# Mutating a nanobody against a PPOX class F420-dependent oxidoreductase

The target is a PPOX class F420-dependent oxidoreductase from Streptomycetaceae.

Target sequence: MSRLTEFARRLASGPNYATIATIGKDGLPQQSVVWVKATDDGIAFSTVEGRVKHLNLLRDPRASVLIADRDNPYAYAVVRGAATMTRDGGPELIDELSHKYAGRSWLETATTPRVVVTIRAERVTEYGS

Starting nanobody, numbered sequentially along the chain: DVQLVESGGGLVQAGGSLRLSCAASGFTPSSFLEYWGRQAPGKGREWVSDINLENGKIYYASSVKGRFTISRDNAKNTLYLQMNNLKPEDTALYYCVKIIRMSGYYYIPVWGQGTQVTVSS

This is the structural model for those sequences.
């Protein structure tokens, strides 16, 4: 059963930045920073159709997401699992995340659709919890 | 509903050529991305080449660039991989994947079962 731990859920629910690692075309990890939220079975973040992380996850859905406490970088959780992706709810998610992290509504500048990425929490490891 | 069937694999001598085909059976929603992967015995899956149907861009893994060519027959909705100057290290089960947008929103991979390519030295 895919589940966040209480510690990982707290980190994902707060305005802590997340680093996602995806598998690139050469088999090497590609990383980027994302805003994230907790879901029932894992985490969600927003990207844009055609971005490197979007294309990587279409070819290989395995993802690893590190969420560090904003005030203590030695306290973090790593959520590993498979991604699923949809454009459904894209504008709503990025707007929700913008309020959470920046305190304002999202002003979209991307020219391709927003994509919701959901990572099921198949494995969670914790450090400094 | 949708099945992908690869064909064109077989046994070939080093330096030879093969052309792989990937055809969809039945009705297929439009693809966003189509790609070839391969899996050699005892190894993980390796991406080989893809084509983005939204913008036409094509990319190749460095190990096959200049030797392999991906293409499509749009009328037949068939994806191809032309493989030239084959090497023993190209030996693998080759499979195609079509990423479709189900209901216009969800990205769903449709897999083939693969076709075996064996390159003898």
């Amino acid at each position: 059963m895919s589940r966040l731990t209480e510690f990982a859920r707290r980190l994902a629910s707060g305005p802590n930045y997340a680093t996602i690692a995806t598998i690139g075309k050469d088999g090497l990890p590609q990383q980027s920073v994302v805003w994230v939220k907790a879901t029932d079975d894992g985490i969600a973040f927003s990207t844009v159709e055609g971005r490197v992380k979007h294309l990587n996850l279409l070819r290989d859905p395995r993802a690893s997401v590190l969420i560090a406490d904003r005030d203590n970088p030695y306290a973090y959780a790593v959520v590993r699992g498979a991604a699923t992706m949809t454009r459904d709810g894209g504008p709503e998610l990025i707007d929700e995340l913008s309020h959470k992290y920046a305190g304002r509504s999202w002003l979209e500048t991307a020219t391709t659709p927003r994509v919701v990425v959901t990572i099921r929490a198949e494995r969670v490891t914790e450090y400094g919890s | 509903d949708v099945q992908l069937v690869e064909s064109g694999g077989g046994l070939v001598q080093a330096g030879g050529s093969l052309r792989l085909s990937c055809a969809a059976s039945g009705f297929t929603p439009s693809s966003f991305l189509e790609y070839w992967g391969r899996q050699a015995p005892g190894k993980g899956r390796e991406w080989v080449s893809d084509i983005n149907l939204e913008n036409g861009k094509i990319y190749y893994a460095s190990s096959v660039k200049g030797r392999f060519t991906i293409s499509r027959d749009n009328a037949k909705n068939t994806l191809y991989l032309q493989m030239n100057n084959l090497k023993p290290e190209d030996t693998a089960l080759y499979y195609c994947v079509k990423i479709i947008r189900m209901s216009g929103y969800y990205y769903i991979p449709v897999w083939g079962q693969g076709t075996q390519v064996t390159v003898s030295s």

All structures and outcomes here are computed rather than measured, so every change in binding is a prediction.

## Trial 1: isoleucine 99 to tyrosine

If we change the binder's isoleucine 99 to tyrosine, predicted binding falls sharply. Ile99, in CDR3, rests against the target's helical Leu58, and with tyrosine there the nanobody finds no reliable pose. The ring is probably too big for the space.

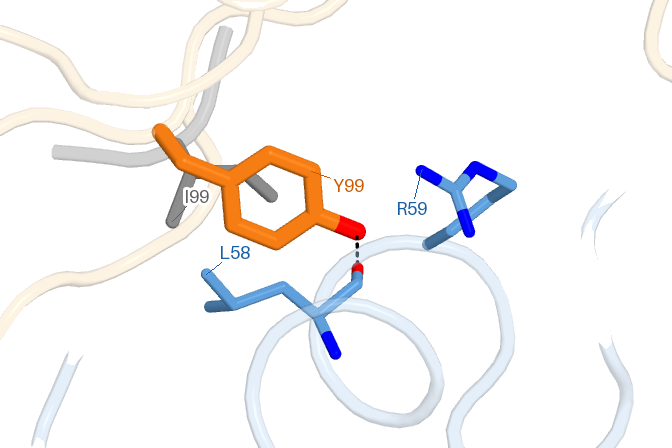
Isoleucine 99 to tyrosine, with the old side chain in gray, the new one in orange, and target Leu58 and Arg59 in blue. Each close-up shows one of several predicted models, with close polar atoms joined by dashes; the description keeps to bonds found in a majority of the models.

## Trial 2: tyrosine 107 to glutamine

For tyrosine 107 to glutamine, the computed verdict is a badly impaired binder. Tyr107, also in CDR3, hydrogen-bonds to target Glu49, pairs its backbone with Met85, and lies against His54, Leu58, Met85, Thr86, Arg87 and Val115. The glutamine variant cannot be placed with confidence, which suggests the ring is an anchor.

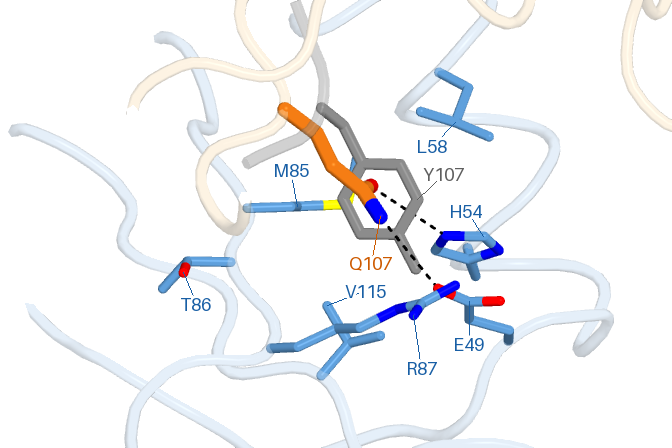
Tyrosine 107 to glutamine, among target Glu49, His54, Leu58, Met85 and Arg87.

## Trial 3: phenylalanine 32 to isoleucine and glutamate 54 to leucine

With phenylalanine 32 to isoleucine and glutamate 54 to leucine, the binder is predicted to hold the target more firmly, and this becomes the running best. In CDR1, Phe32 touches target Glu49, His54, Leu55 and Leu58, whereas Ile32 reaches only Leu58. In CDR2, Glu54 puts a negative charge beside target Glu49, whereas Leu54 packs against it.

Nearby, binder Leu33 meets target Arg59 and binder Arg101 meets Glu49. The binder loses the hydrogen bonds from Tyr35 to the Arg59 backbone and from Tyr106 to Asp88, along with Tyr107's contact with Thr86. Relief of charge repulsion plausibly outweighs those losses, but neither mutation can be credited alone.

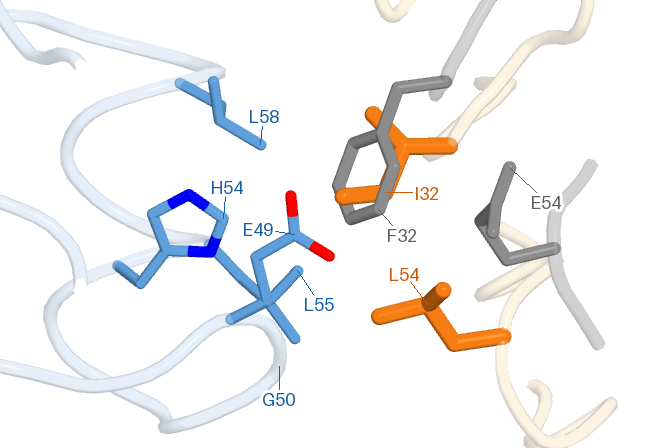
Phenylalanine 32 to isoleucine and glutamate 54 to leucine, with target Glu49, His54, Leu55 and Leu58.

## Trial 4: isoleucine 32 to glutamate and tyrosine 105 to tryptophan

If we change isoleucine 32 to glutamate and tyrosine 105 to tryptophan, expected binding drops steeply. In the running best, Ile32 touches target Leu58, while Tyr105 in CDR3 bonds through its backbone to target Thr86 and Arg87 and leans on Arg87 and Asp88. The variant has no convincing pose. Either a charge beside a leucine or a bulkier ring could be responsible.

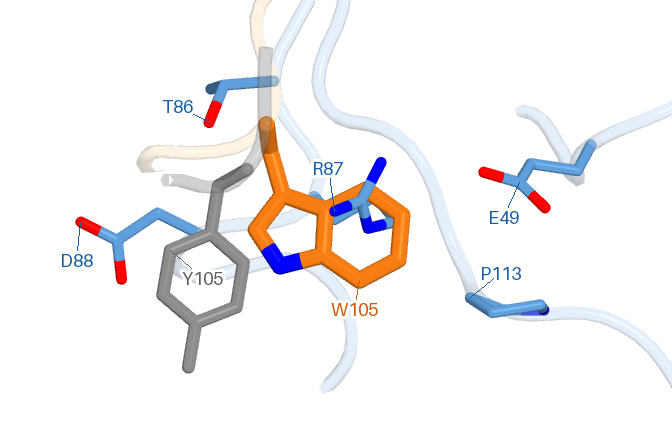
Tyrosine 105 to tryptophan, laid onto the earlier design's pose, with target Thr86, Arg87 and Asp88.

## Trial 5: tyrosine 107 to valine

Tyrosine 107 to valine is modelled as a far poorer binder. No dependable pose remains. Valine is hydrophobic but short, so it presumably cannot cover the target surface from His54 and Leu58 across to Met85 and Arg87, and it has no hydroxyl for Glu49.

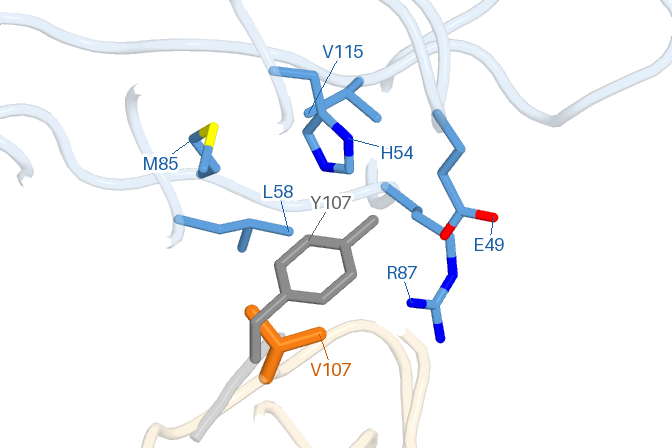
Tyrosine 107 to valine, laid onto the earlier design's pose, with target Glu49, His54, Leu58 and Met85.

## Trial 6: tyrosine 107 to phenylalanine

With tyrosine 107 to phenylalanine, the predicted hold is much weaker. The ring is kept and only the hydroxyl goes, yet the nanobody no longer settles reliably on the target. That points to the hydrogen bond with target Glu49 as an important part of the anchor.

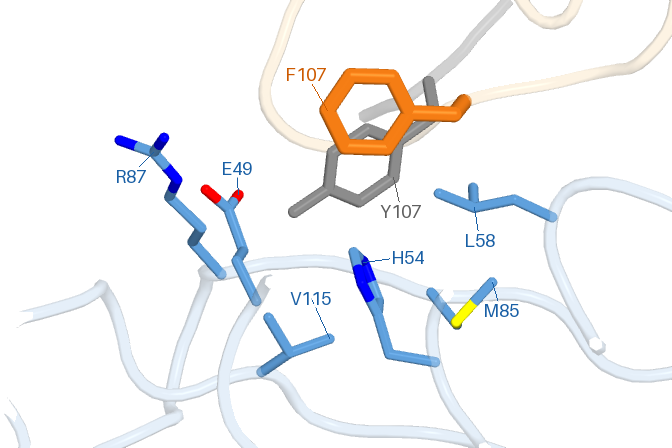
Tyrosine 107 to phenylalanine, beside target Glu49, His54, Leu58 and Arg87.

## Trial 7: aspartate 50 to serine

If we change aspartate 50 to serine, computed binding goes down a long way. Asp50, in CDR2, forms a salt bridge with target Arg59. The variant sits in a different pose, where Ser50 hydrogen-bonds to the target's Ser105, so the charge probably helps set the nanobody's orientation.

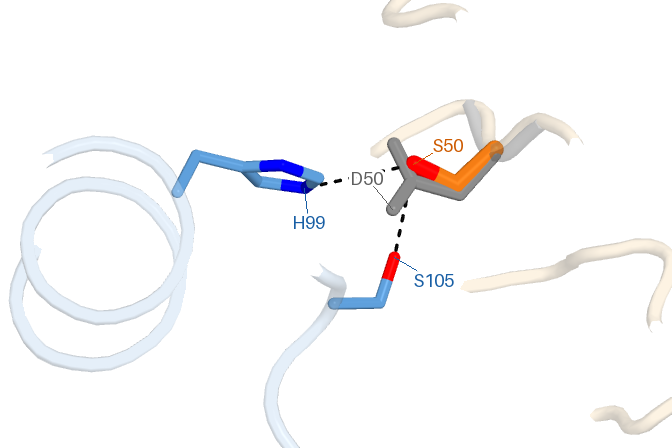
Aspartate 50 to serine, with the old binder laid onto the new pose, near target His99 and Ser105.

## Trial 8: tyrosine 59 to aspartate

For tyrosine 59 to aspartate, the predicted verdict is a greatly improved binder, and it becomes the running best. Tyr59, in CDR2, only grazes Lys25 on a target loop, but Asp59 forms a salt bridge with it. Binder Asp50 now pairs with that lysine too, while binder Leu33 slips off target Arg59. The likely benefit is that the lysine's positive charge is now flanked by carboxylates.

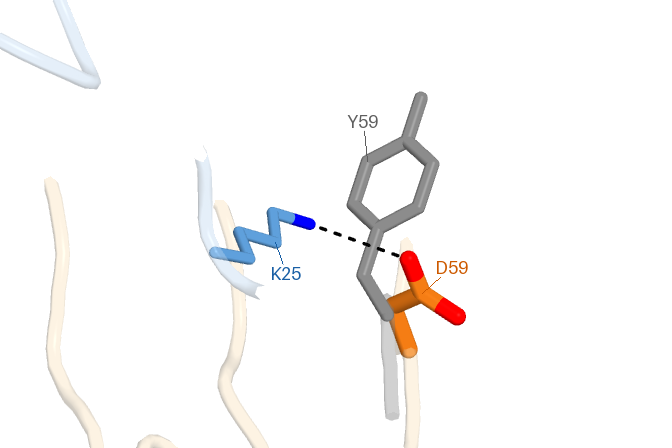
Tyrosine 59 to aspartate, with target Lys25.

## Trial 9: tyrosine 107 to histidine

With tyrosine 107 to histidine, the binder is expected to grip far less firmly than the new running best. Its placement becomes uncertain. Histidine is both aromatic and polar, but its smaller ring may be unable to reach target Glu49 while still packing against His54 and Leu58.

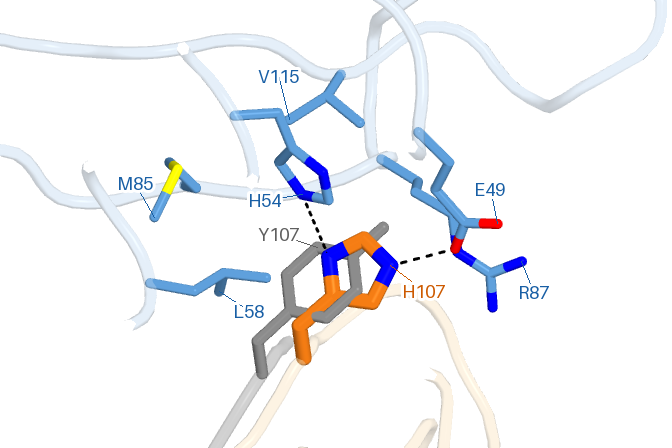
Tyrosine 107 to histidine, among target Glu49, His54, Leu58 and Met85.

## Trial 10: tyrosine 107 to glutamine

If we change tyrosine 107 to glutamine in the present running best, predicted binding again falls heavily. This time there is a pose to inspect. Gln107 hydrogen-bonds to target Glu49 and His54 and touches Leu58, but the ring's packing against Glu49, His54, Met85 and Arg87 is gone. Binder Tyr105 also loses its backbone bond to target Thr86. Hydrogen bonds apparently cannot stand in for the ring.

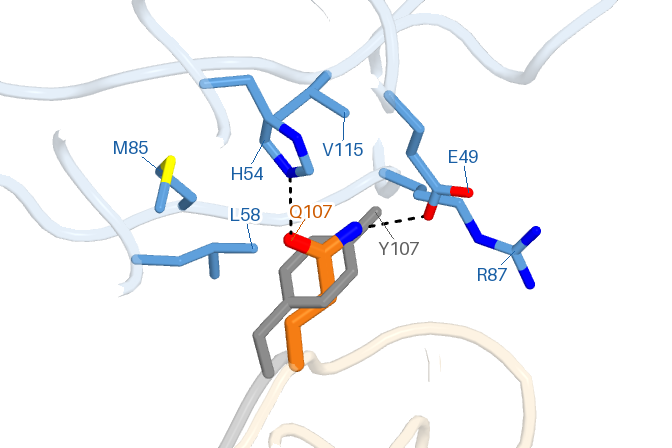
Tyrosine 107 to glutamine, with target Glu49, His54, Leu58, Met85 and Arg87.

## Trial 11: leucine 33 to aspartate

Leucine 33 to aspartate comes out as an impaired binder in the model. Leu33, in CDR1, just brushes target Leu55 and Arg59, and Asp33 brushes only Leu55. Binder Tyr107 also loses contact with target Met85. The cost may come from that shift or from a charge near a leucine, but such light contacts do not settle it.

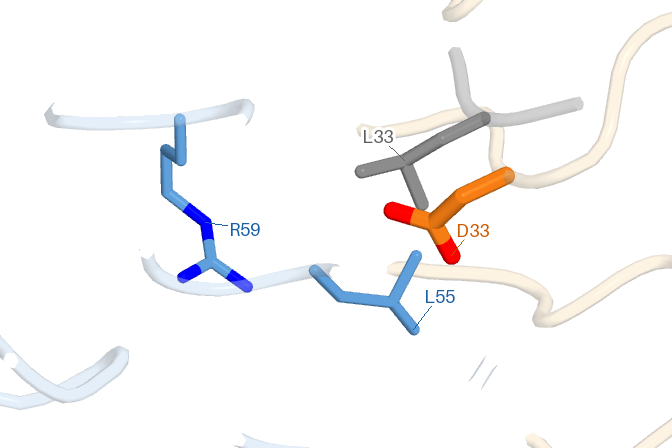
Leucine 33 to aspartate, near target Leu55 and Arg59.

## Trial 12: tyrosine 107 to asparagine

With tyrosine 107 to asparagine, the computed grip is far looser. Like glutamine, Asn107 bonds to target Glu49 and His54 but packs only against Leu58, and binder Tyr105 again lets go of target Thr86. Both amides seem to offer too little surface.

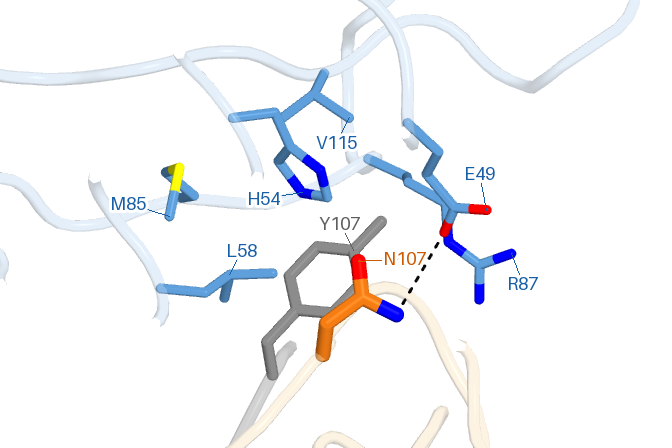
Tyrosine 107 to asparagine, among target Glu49, His54, Leu58 and Arg87.

## Trial 13: isoleucine 99 to tyrosine

If we change isoleucine 99 to tyrosine in this background, expected binding plunges. The contact with target Leu58 gives way to a complex that cannot be modelled confidently, as in the first trial. The salt bridges to target Lys25 do not appear to compensate.

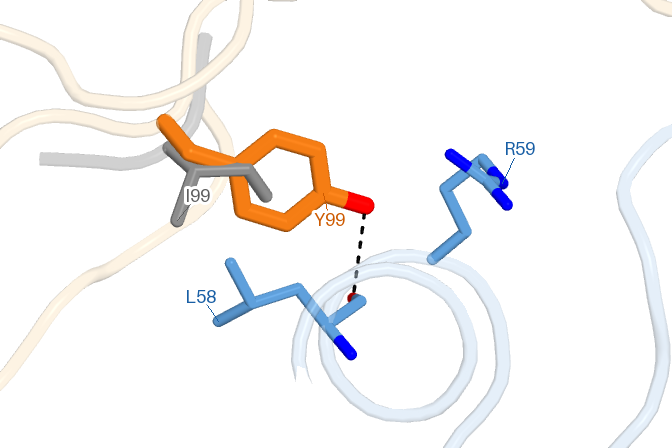
Isoleucine 99 to tyrosine, beside target Leu58 and Arg59.

## Trial 14: isoleucine 32 to phenylalanine and leucine 54 to glutamate

For isoleucine 32 to phenylalanine with leucine 54 to glutamate, the predicted verdict is a much weaker binder. These are the starting residues, and Phe32 regains target Glu49, His54 and Leu55, while Glu54 again faces the like charge of Glu49. Binder Trp47 picks up target Arg59 and Tyr107 picks up Thr86, though Arg101 stops packing against Arg87. Broader contact is evidently not enough. Repulsion is a reasonable suspect, but the two mutations remain unseparated.

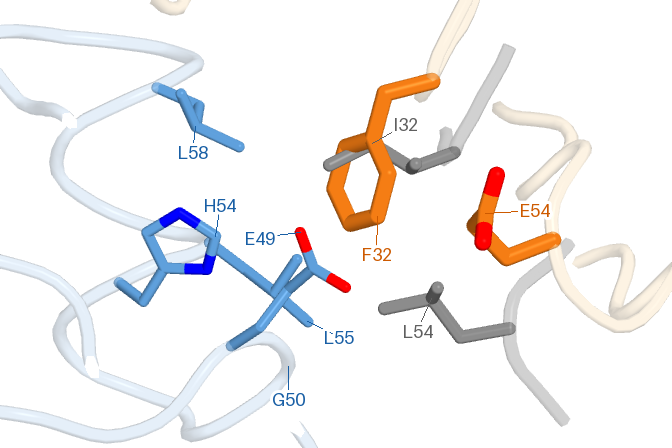
Isoleucine 32 to phenylalanine and leucine 54 to glutamate, with target Glu49, His54, Leu55 and Leu58.

## Trial 15: isoleucine 99 to phenylalanine

With isoleucine 99 to phenylalanine, the binder is predicted to hold on far less firmly. As with tyrosine, no trustworthy pose emerges. Since phenylalanine lacks the hydroxyl, the shared problem is probably the size and shape of a ring beside target Leu58.

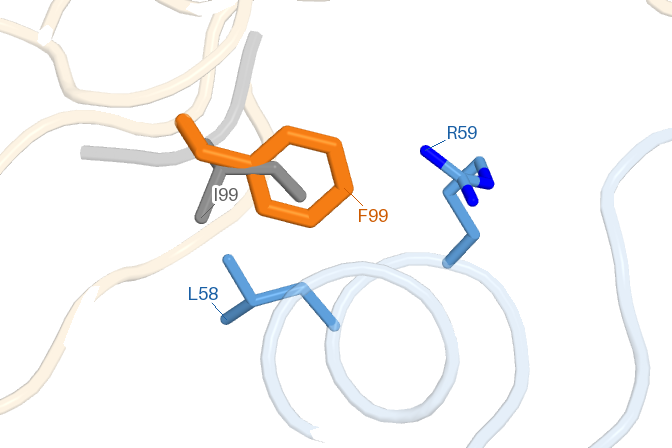
Isoleucine 99 to phenylalanine, with target Leu58 and Arg59.

## Trial 16: tyrosine 105 to glycine

If we change tyrosine 105 to glycine, predicted binding goes up, and this becomes the running best. Gly105 keeps the backbone hydrogen bonds to target Thr86 and Arg87 but gives up the packing against Arg87 and Asp88, and binder Tyr106 comes off Thr86. Lost contacts do not explain a gain. Perhaps glycine's flexibility lets CDR3 meet the target backbone with less strain.

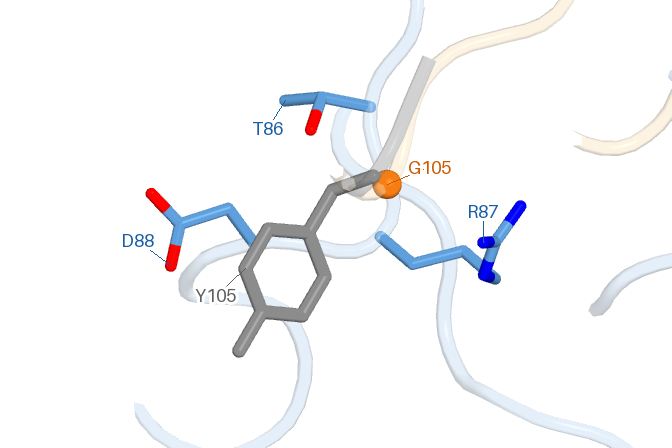
Tyrosine 105 to glycine, alongside target Thr86, Arg87 and Asp88.

## Trial 17: glycine 105 to glutamate

Glycine 105 to glutamate is computed to be a poorer binder. Glu105 keeps the backbone bonds and restores packing against target Arg87 and Asp88, but brings its charge close to Asp88. The binder also gains a salt bridge from Asp50 to Arg59, a backbone bond from Gly104 to Arg87, and contact from Tyr106 to Thr86. Repulsion, or the loss of glycine's freedom, seems to outweigh them.

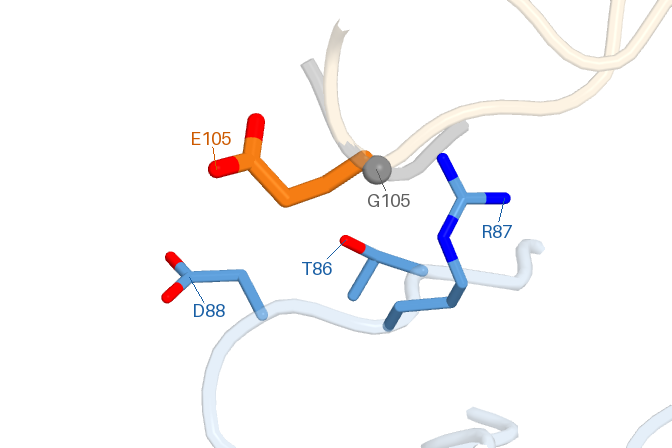
Glycine 105 to glutamate, with target Thr86, Arg87 and Asp88.

## Trial 18: aspartate 50 to tyrosine and serine 103 to proline

With aspartate 50 to tyrosine and serine 103 to proline, the modelled hold is less firm. Position 50 trades its salt bridge with target Lys25 for packing against Arg59, while Pro103 in CDR3, like the serine, only skims Arg87. Binder Leu33 and Trp47 also gain contact with Arg59, and Asn52 with target Leu55. The lost salt bridge may be the cost, though proline could also constrain the loop.

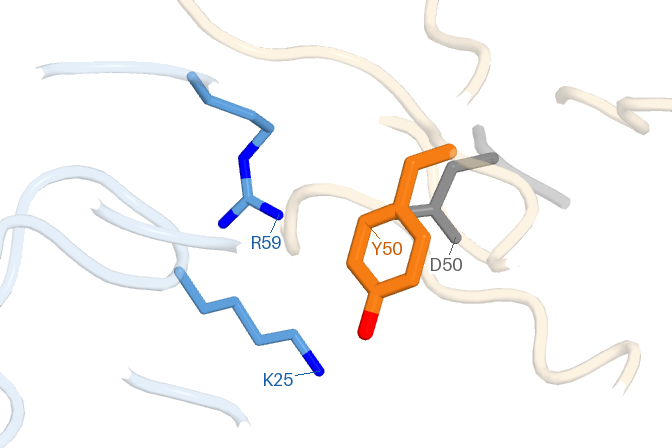
Aspartate 50 to tyrosine, with target Lys25 and Arg59.

## The final design and what this target wants

The best design overall comes from trial 16 and is predicted to bind far better than the start, with a confidently modelled interface. It carries phenylalanine 32 to isoleucine, glutamate 54 to leucine, tyrosine 59 to aspartate and tyrosine 105 to glycine.

Final sequence: DVQLVESGGGLVQAGGSLRLSCAASGFTPSSILEYWGRQAPGKGREWVSDINLLNGKIDYASSVKGRFTISRDNAKNTLYLQMNNLKPEDTALYYCVKIIRMSGGYYIPVWGQGTQVTVSS

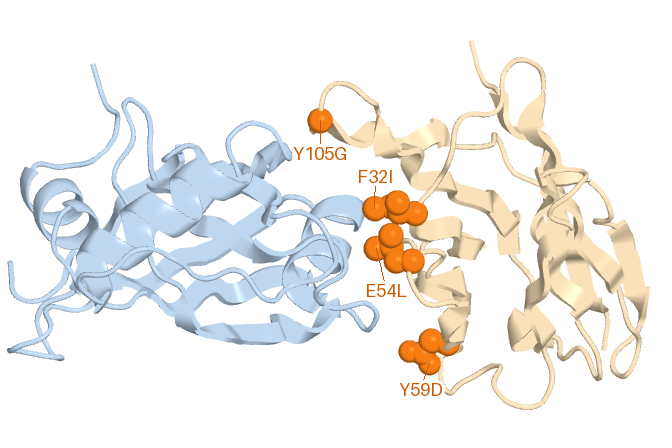
The whole final complex, with the target in pale blue, the binder in pale orange, and the side chains that differ from the start as orange spheres.

The predictions favor a binder anchored through CDR3. Position 107 calls for tyrosine, which in the final model lies against target Glu49, His54, Leu58 and Arg87 and hydrogen-bonds to Glu49 and Arg87. Both ring and hydroxyl appear to matter. Position 99 suits an aliphatic isoleucine against target Leu58. Position 105 meets target Thr86 and Arg87 through its backbone, and glycine is the best residue tried there.

In CDR2, the predictions favor aspartates at 50 and 59 facing target Lys25, with framework Trp47 packed alongside. Near target Glu49 they favor a neutral Leu54, tested only together with Ile32, and the binder's Arg101 supplies the opposite charge.

They argue against replacing Tyr107, putting an aromatic ring at 99 or removing the charge at 50. An added acid is predicted to help opposite target Lys25, but designs with one at binder position 32, 33, 54 or 105, beside the target's leucines or its own acids, all fare worse in the models.